# Side-chain edits in a minibinder against a DUF2793 protein

The target is a DUF2793 domain-containing protein from Alphaproteobacteria.

Target sequence: MPERIMPGLGLRAFYDSGQRDWGTSLSEDLRRLSALVQGRATSRTAALPVTGTAGQIAIVPATAGANANALALWDQSPAGVAAWVYLTPEEGWQVWIGDEARHVRFTGGAWVEVPRPGVVLIRTLTATSHTLETVDLGSILETTGSSAVTVTIPPEATVPFEIGTLVNVTQVGAGIATVAAATGVTLNGVTGGSVALDGQWSGAALVKRGADAWVVQGALAGAVT

Starting binder sequence: SNRDRELNQIAKEIFAILQEAIQMIQNFDSDDKEELKAMLREVIQLLQQIIQKLRQYNEVAGFESKQNKYNIKLSQETIQQLRRKIASQ

The predicted pose of the binder on its target:
Amino acid sequence: MPERIMPGLGLRAFYDSGQRDWGTSLSEDLRRLSALVQGRATSRTAALPVTGTAGQIAIVPATAGANANALALWDQSPAGVAAWVYLTPEEGWQVWIGDEARHVRFTGGAWVEVPRPGVVLIRTLTATSHTLETVDLGSILETTGSSAVTVTIPPEATVPFEIGTLVNVTQVGAGIATVAAATGVTLNGVTGGSVALDGQWSGAALVKRGADAWVVQGALAGAVT
Amino acid sequence: SNRDRELNQIAKEIFAILQEAIQMIQNFDSDDKEELKAMLREVIQLLQQIIQKLRQYNEVAGFESKQNKYNIKLSQETIQQLRRKIASQ
Repeated sequence: MPERIMPGLGLRAFYDSGQRDWGTSLSEDLRRLSALVQGRATSRTAALPVTGTAGQIAIVPATAGANANALALWDQSPAGVAAWVYLTPEEGWQVWIGDEARHVRFTGGAWVEVPRPGVVLIRTLTATSHTLETVDLGSILETTGSSAVTVTIPPEATVPFEIGTLVNVTQVGAGIATVAAATGVTLNGVTGGSVALDGQWSGAALVKRGADAWVVQGALAGAVT
Repeated sequence: SNRDRELNQIAKEIFAILQEAIQMIQNFDSDDKEELKAMLREVIQLLQQIIQKLRQYNEVAGFESKQNKYNIKLSQETIQQLRRKIASQ
């Protein structure tokens, strides 16, 4: 069999036996399909056991020295040796995690929790400043520190949030949380506007209503200025 | 050779079919159970085409490698998983 990389496929179509061949690449892709169809992993934080059980799927912990974040499948190779087969996850893969009772999706190089109806995601902010990111979508940002915290709404040119994007902020710690629009962004009709939350355990919703235009609603210390 | 070109073409077709199936699953974005079942049935049809093409590859090659035998089995097992998933909806 000739050894070649086929243009347009990005895969090796034929190899000599004993190395990689197109049949091995096909096996890997079929395992990807099977993993996506099964969609259930036992854990993403537990270390993989040396020996799995038949059909077991797990995610290698993000902290592992090797194969971090890989989808691992306990499978028998064509040579008949049972082993963990590691699949590199791709953007958009979604897997149920048994020991968390939730779905995660591979987004931006990490497995991220998928929101469920009636269950919001909580993201803890310990820094004194945070600019909204796409991973904050649909979450409650909890500010937990004792120092003042600014949560900044970026311009659309920097982060192109969809109209209708919702992010909640709750001040959990003693540090006063302030929501501030970046230069060129309006908040409640005020360009570059800002407003503090009304103290510990106060919350507010941030909603994008238009290009570089947001509204803040909730327990605020006063009007946006 | 002509045989090598024919084998290359069959392999290329197999990967194209499989990529289509993977994209259908990855791009599926609906809460409708009937739409999900319809999509999964299409993926089953694509896997059946892959099995047929693997068998065609073996005919043109004049033998069946261990790897191709394994890939036919894996495709058949994946079809069974999909049928069970459809039945559970």

All structures and effects on binding described here are computed with a model rather than measured.

1. The first mutant changes the binder's I to L at position 25 (helix 1) and L to R at position 74 (helix 3), and it ranks better than the start. The binder shifts, with position 25 still against target L33. R74 keeps the contact with target L30 and adds a hydrogen bond to S34 and a salt bridge to D75, which plausibly outweigh repulsion from nearby target R31. This mutant becomes the parent.

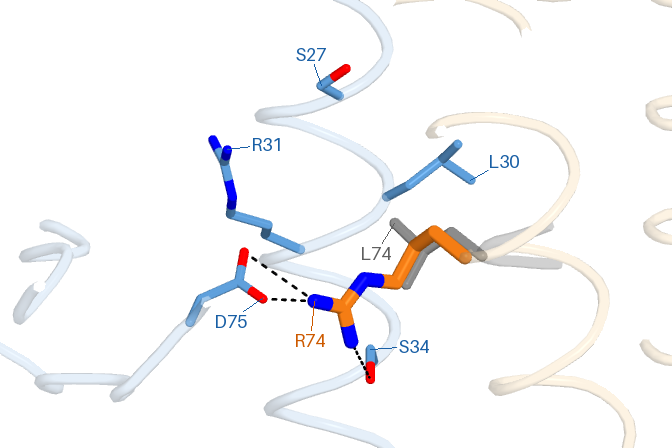
L to R at position 74, with the old side chain gray, the new one orange, and target residues including L30, R31, S34 and D75 blue. These views use one predicted model apiece and draw its polar contacts as dashes; some don't hold up in repeat predictions, and the text doesn't count them.

2. With Q to E at position 67, in helix 3, computed binding goes up. The glutamate stays against target G23 and P78 but gives up contact with T24 and a hydrogen bond to S27, so its own contacts do not explain the gain. The benefit may lie elsewhere: binder L36 now meets target I5, binder K66 reaches target P78, and binder Q81 hydrogen-bonds to target Q38. The edit is carried forward.

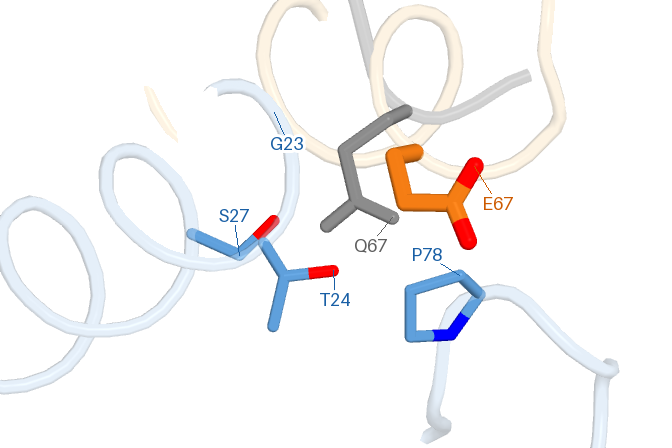
Q to E at position 67, beside target G23, T24, S27 and P78.

3. Pairing K to E at position 66 with R to M at position 74, both in helix 3, is computed to be unfavorable. E66 only grazes target P78, where lysine rested. Methionine still covers target L30 but cannot replace arginine's bonds to S34 and D75, a likely part of the cost. The parent stays.

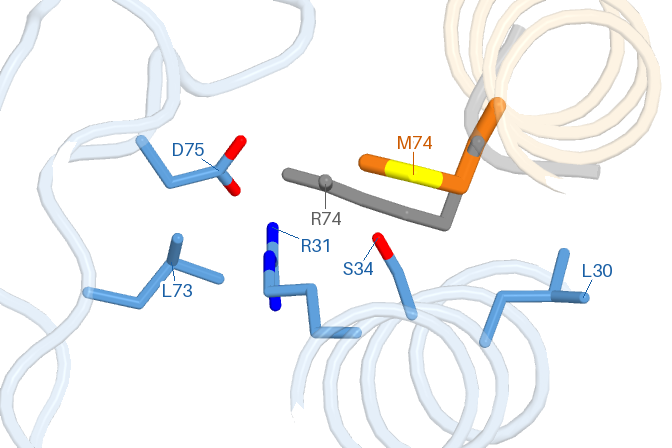
R to M at position 74, near target L30, S34 and D75.

4. Y to F at position 70 and R to L at position 74, a turn apart on helix 3, together rank far worse. Phenylalanine keeps a ring against target S27 and P78, but lacks the hydroxyl that bonds to R31 and D75. Leucine retains only target L30. Both polar links to target D75 thus vanish, which may explain the size of the drop. Neither edit is kept.

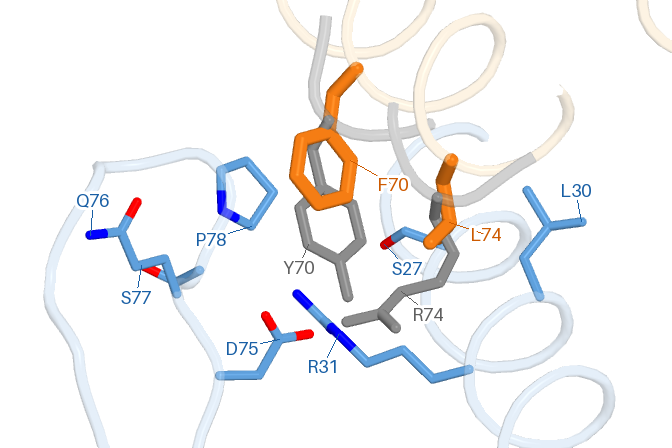
Y to F at position 70 and R to L at position 74, with target L30, R31, D75 and P78.

5. The calculation disfavors K to R at position 12, in helix 1, combined with E to M at position 67. Residue 12 moves from target Y15 to F14, while methionine adds target T24 to the contacts with G23 and P78. The binder shifts, gaining packing on target L30 and L33 but losing it on I5. These mixed changes give no clear cause, and the parent is retained.

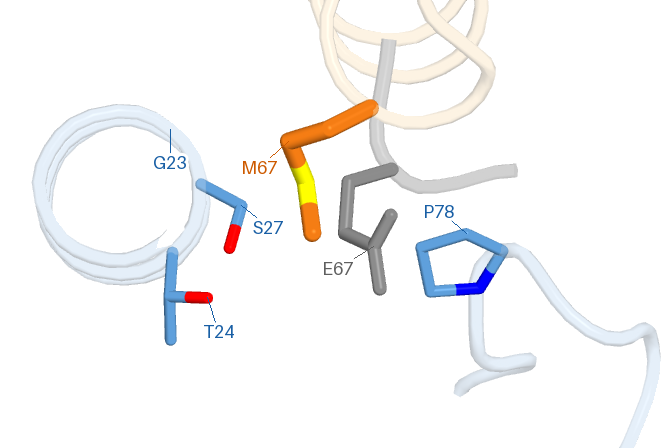
E to M at position 67, beside target G23, T24 and P78.

6. After D to E at position 31, in a loop, and Q to F at position 81, in helix 3, the modelled interface deteriorates. The loop residue lets go of target P2. F81 lies against target V37 and Q38 but cannot form glutamine's hydrogen bonds to S34 and Q38, so nonpolar bulk may be a poor trade here. Both edits are dropped.

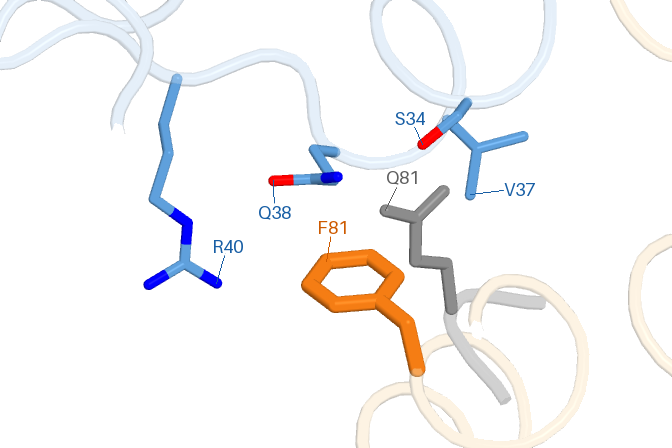
Q to F at position 81, among target S34, V37, Q38 and R40.

7. This mutant has E to Q at position 67 and L to F at position 82, in helix 3, and computed binding goes down sharply. In the parent, E67 touches target G23 and P78, and L82 touches target V37. The mutant cannot be placed reliably, so its contacts are unknown. Because mutant 1 already accommodates Q67, suspicion falls on the bulky ring at 82. The parent stands.

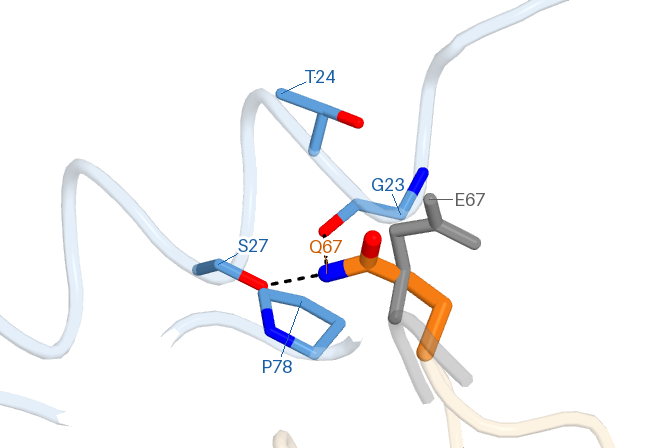
E to Q at position 67, with target G23, T24, S27 and P78.

8. L to M at position 25 with Y to Q at position 70 is strongly disfavored by the calculation. Binder L25, which in the current parent lies against target I5 and M6, gives way to a methionine on target L33, L36 and V37. Q70 merely brushes target Q76, losing tyrosine's packing and its hydrogen bonds to target R31 and D75. Polarity alone seems not to replace the ring's reach. The mutant is set aside.

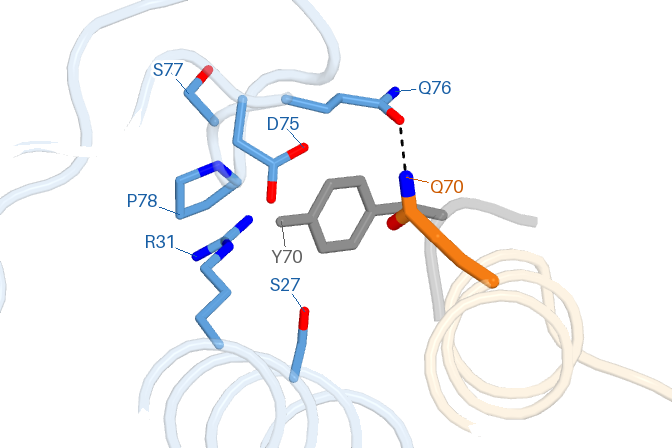
Y to Q at position 70, near target R31, D75, Q76 and P78.

9. Combining L to D at position 54 (helix 2) with N to H at position 71 (helix 3) ranks far worse, and no dependable binding geometry emerges. The parent's L54 sits against target W22 and L26, where burying a charge should be costly. Its N71 hydrogen-bonds to the target backbone at G23 and S27, an arrangement that a larger histidine may not fit. Either edit could be responsible, and neither is kept.

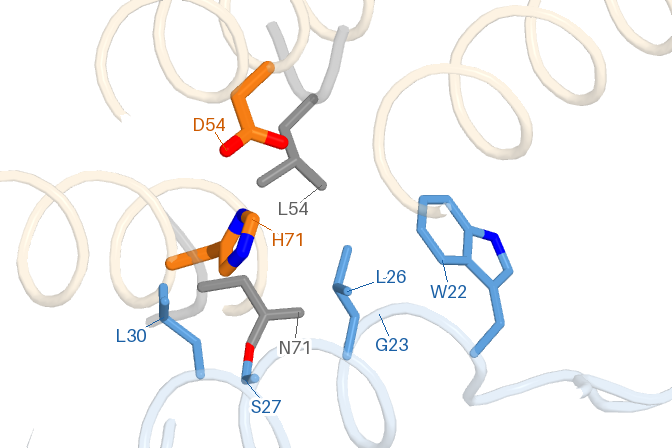
N to H at position 71 and L to D at position 54, around target W22, G23, L26 and S27.

10. I to L at position 14, in helix 1, plus L to K at position 54 is computed to be highly unfavorable. Both original side chains contact target W22 and L26, while the mutant's placement is too uncertain to assign contacts. Taken with mutant 9, this suggests that the hydrophobic patch resists a charge of either sign, although position 54 never changes alone. The parent is unchanged.

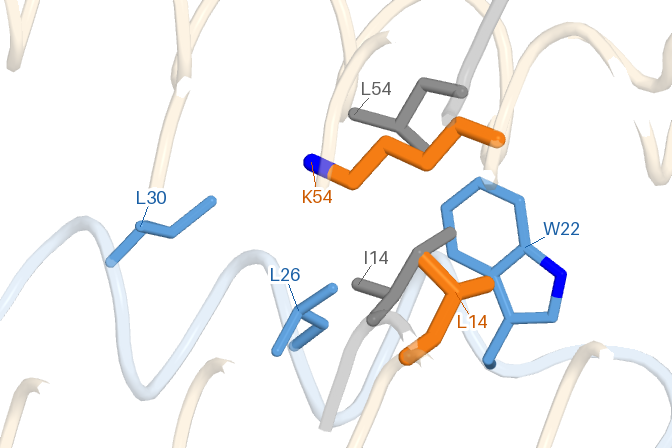
L to K at position 54 and I to L at position 14, with target W22, L26 and L30.

11. N to M at position 68, in helix 3, leaves computed binding about level. Methionine keeps the contact with target W22 and adds G23, while contacts with target Y15 and Q38 weaken elsewhere. The position appears to accept a polar or a nonpolar side chain, and the parent keeps its asparagine.

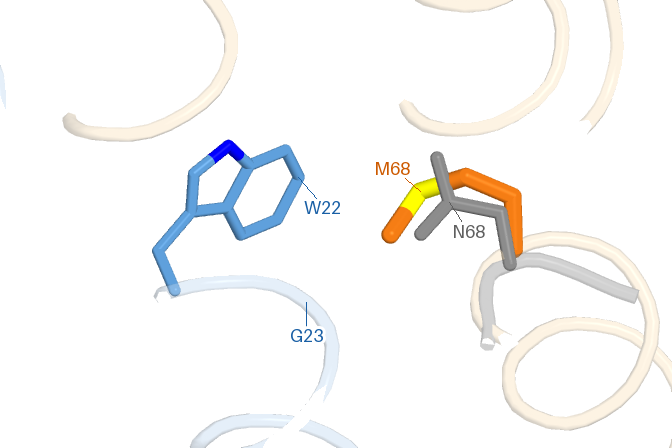
N to M at position 68, beside target W22 and G23.

12. With L to R at position 18, in helix 1, computed binding goes down. Leucine touches target D29, whereas arginine also forms a salt bridge with it and reaches target L26. However, binder Y57 loses its hydrogen bond to target W22, as does binder Q81 to target Q38. The new ion pair may not repay those losses and the cost of drawing a charge out of water. The edit is not adopted.

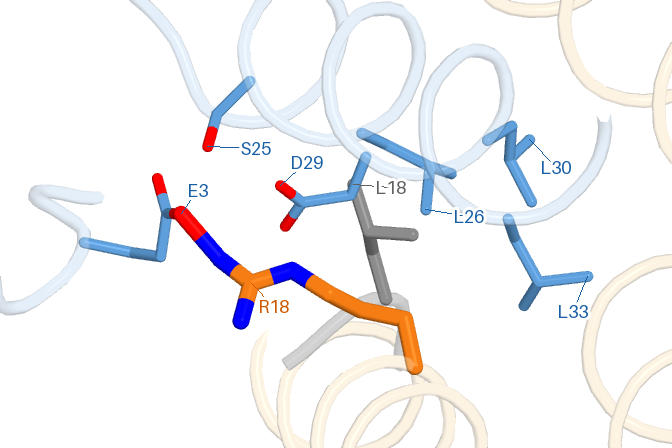
L to R at position 18, near target L26, D29, L30 and L33.

13. The modelled interface improves with L to I at position 18 and L to S at position 82. Where leucine meets only target D29, isoleucine also contacts L26, L30 and L33. The small S82 keeps little contact with target V37. As the binder resettles, its Q19 hydrogen-bonds to target D29 and its A21 reaches target L33. Closer seating of helix 1 is a plausible cause, though either edit could promote it. This mutant is the new parent.

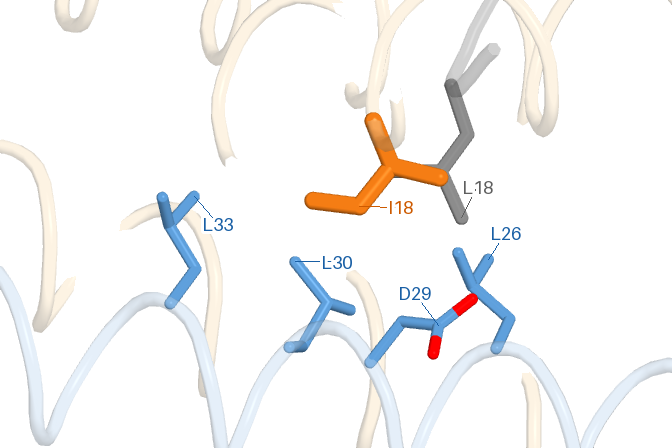
L to I at position 18, among target L26, D29, L30 and L33.

14. A mutant with Y to E at position 70 and N to L at position 71 ranks far worse than that parent. E70 finds no stable partner, forfeiting tyrosine's bonds to target R31 and D75. L71 still touches target L26 and S27, but its side chain cannot hydrogen-bond. Helix 3 probably suffers from losing neighboring polar anchors, and both edits are discarded.

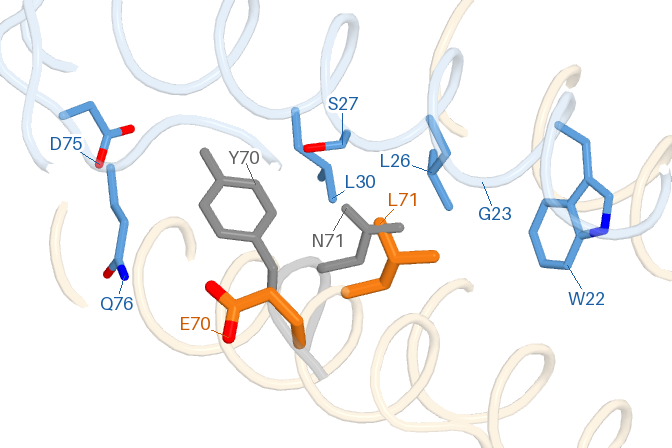
N to L at position 71 and Y to E at position 70, with target G23, L26, S27 and D75.

15. I to L at position 18 together with Y to E at position 70 is disfavored by the calculation. Leucine holds target D29, L30 and L33 but loses L26, and glutamate only skims target P78, replacing none of tyrosine's bonds. The drop is smaller than in mutant 14, which shares E70, suggesting that the edit at 71 costs more than the one at 18. The parent is retained.

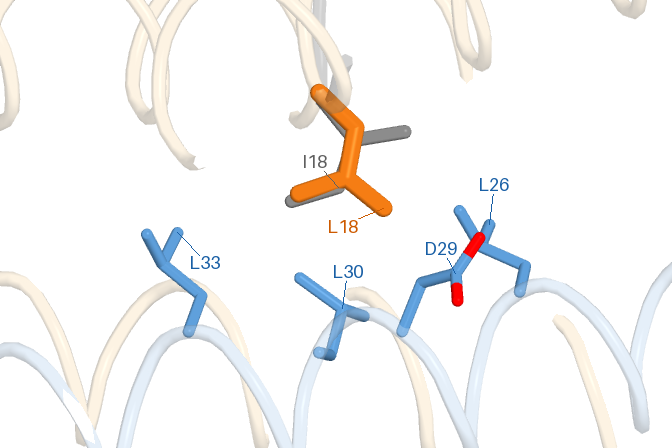
I to L at position 18, beside target L26, D29, L30 and L33.

The best design overall is mutant 13, which ranks far better than the start and has a confidently predicted interface. It carries L to I at position 18, I to L at position 25, Q to E at position 67, L to R at position 74 and L to S at position 82.

Final binder sequence: SNRDRELNQIAKEIFAIIQEAIQMLQNFDSDDKEELKAMLREVIQLLQQIIQKLRQYNEVAGFESKENKYNIKRSQETIQQSRRKIASQ

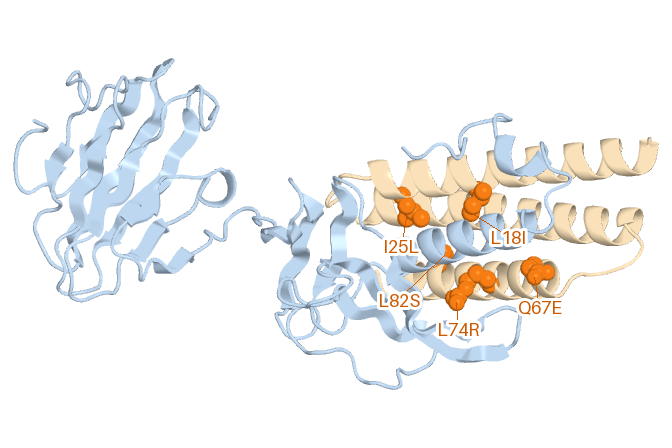
The whole final complex, with the target pale blue, the binder pale orange and side chains that differ from the start as orange spheres.

Against this target, the predictions favor hydrophobic side chains along the helical strip formed by target W22, L26, L30, L33 and V37. Binder I14, F15, I18, I22, L25 and L54 supply much of that cover. They also favor specific polar partners on helix 3: tyrosine at 70 for target R31 and D75, asparagine at 71 for target G23 and S27, arginine at 74 for target D75, and glutamine at 81 for target S34. Glutamate is preferred to glutamine at binder position 67, the only gain traced to a single edit, while 68 tolerates methionine and 82 can be small.

The calculation disfavors arginine at binder position 18 despite its salt bridge. On the less certain evidence of paired edits, it also argues against a charge at 54, phenylalanine at 81 or 82, and replacements that remove the hydrogen bonds or salt bridge made at 70, 71 and 74.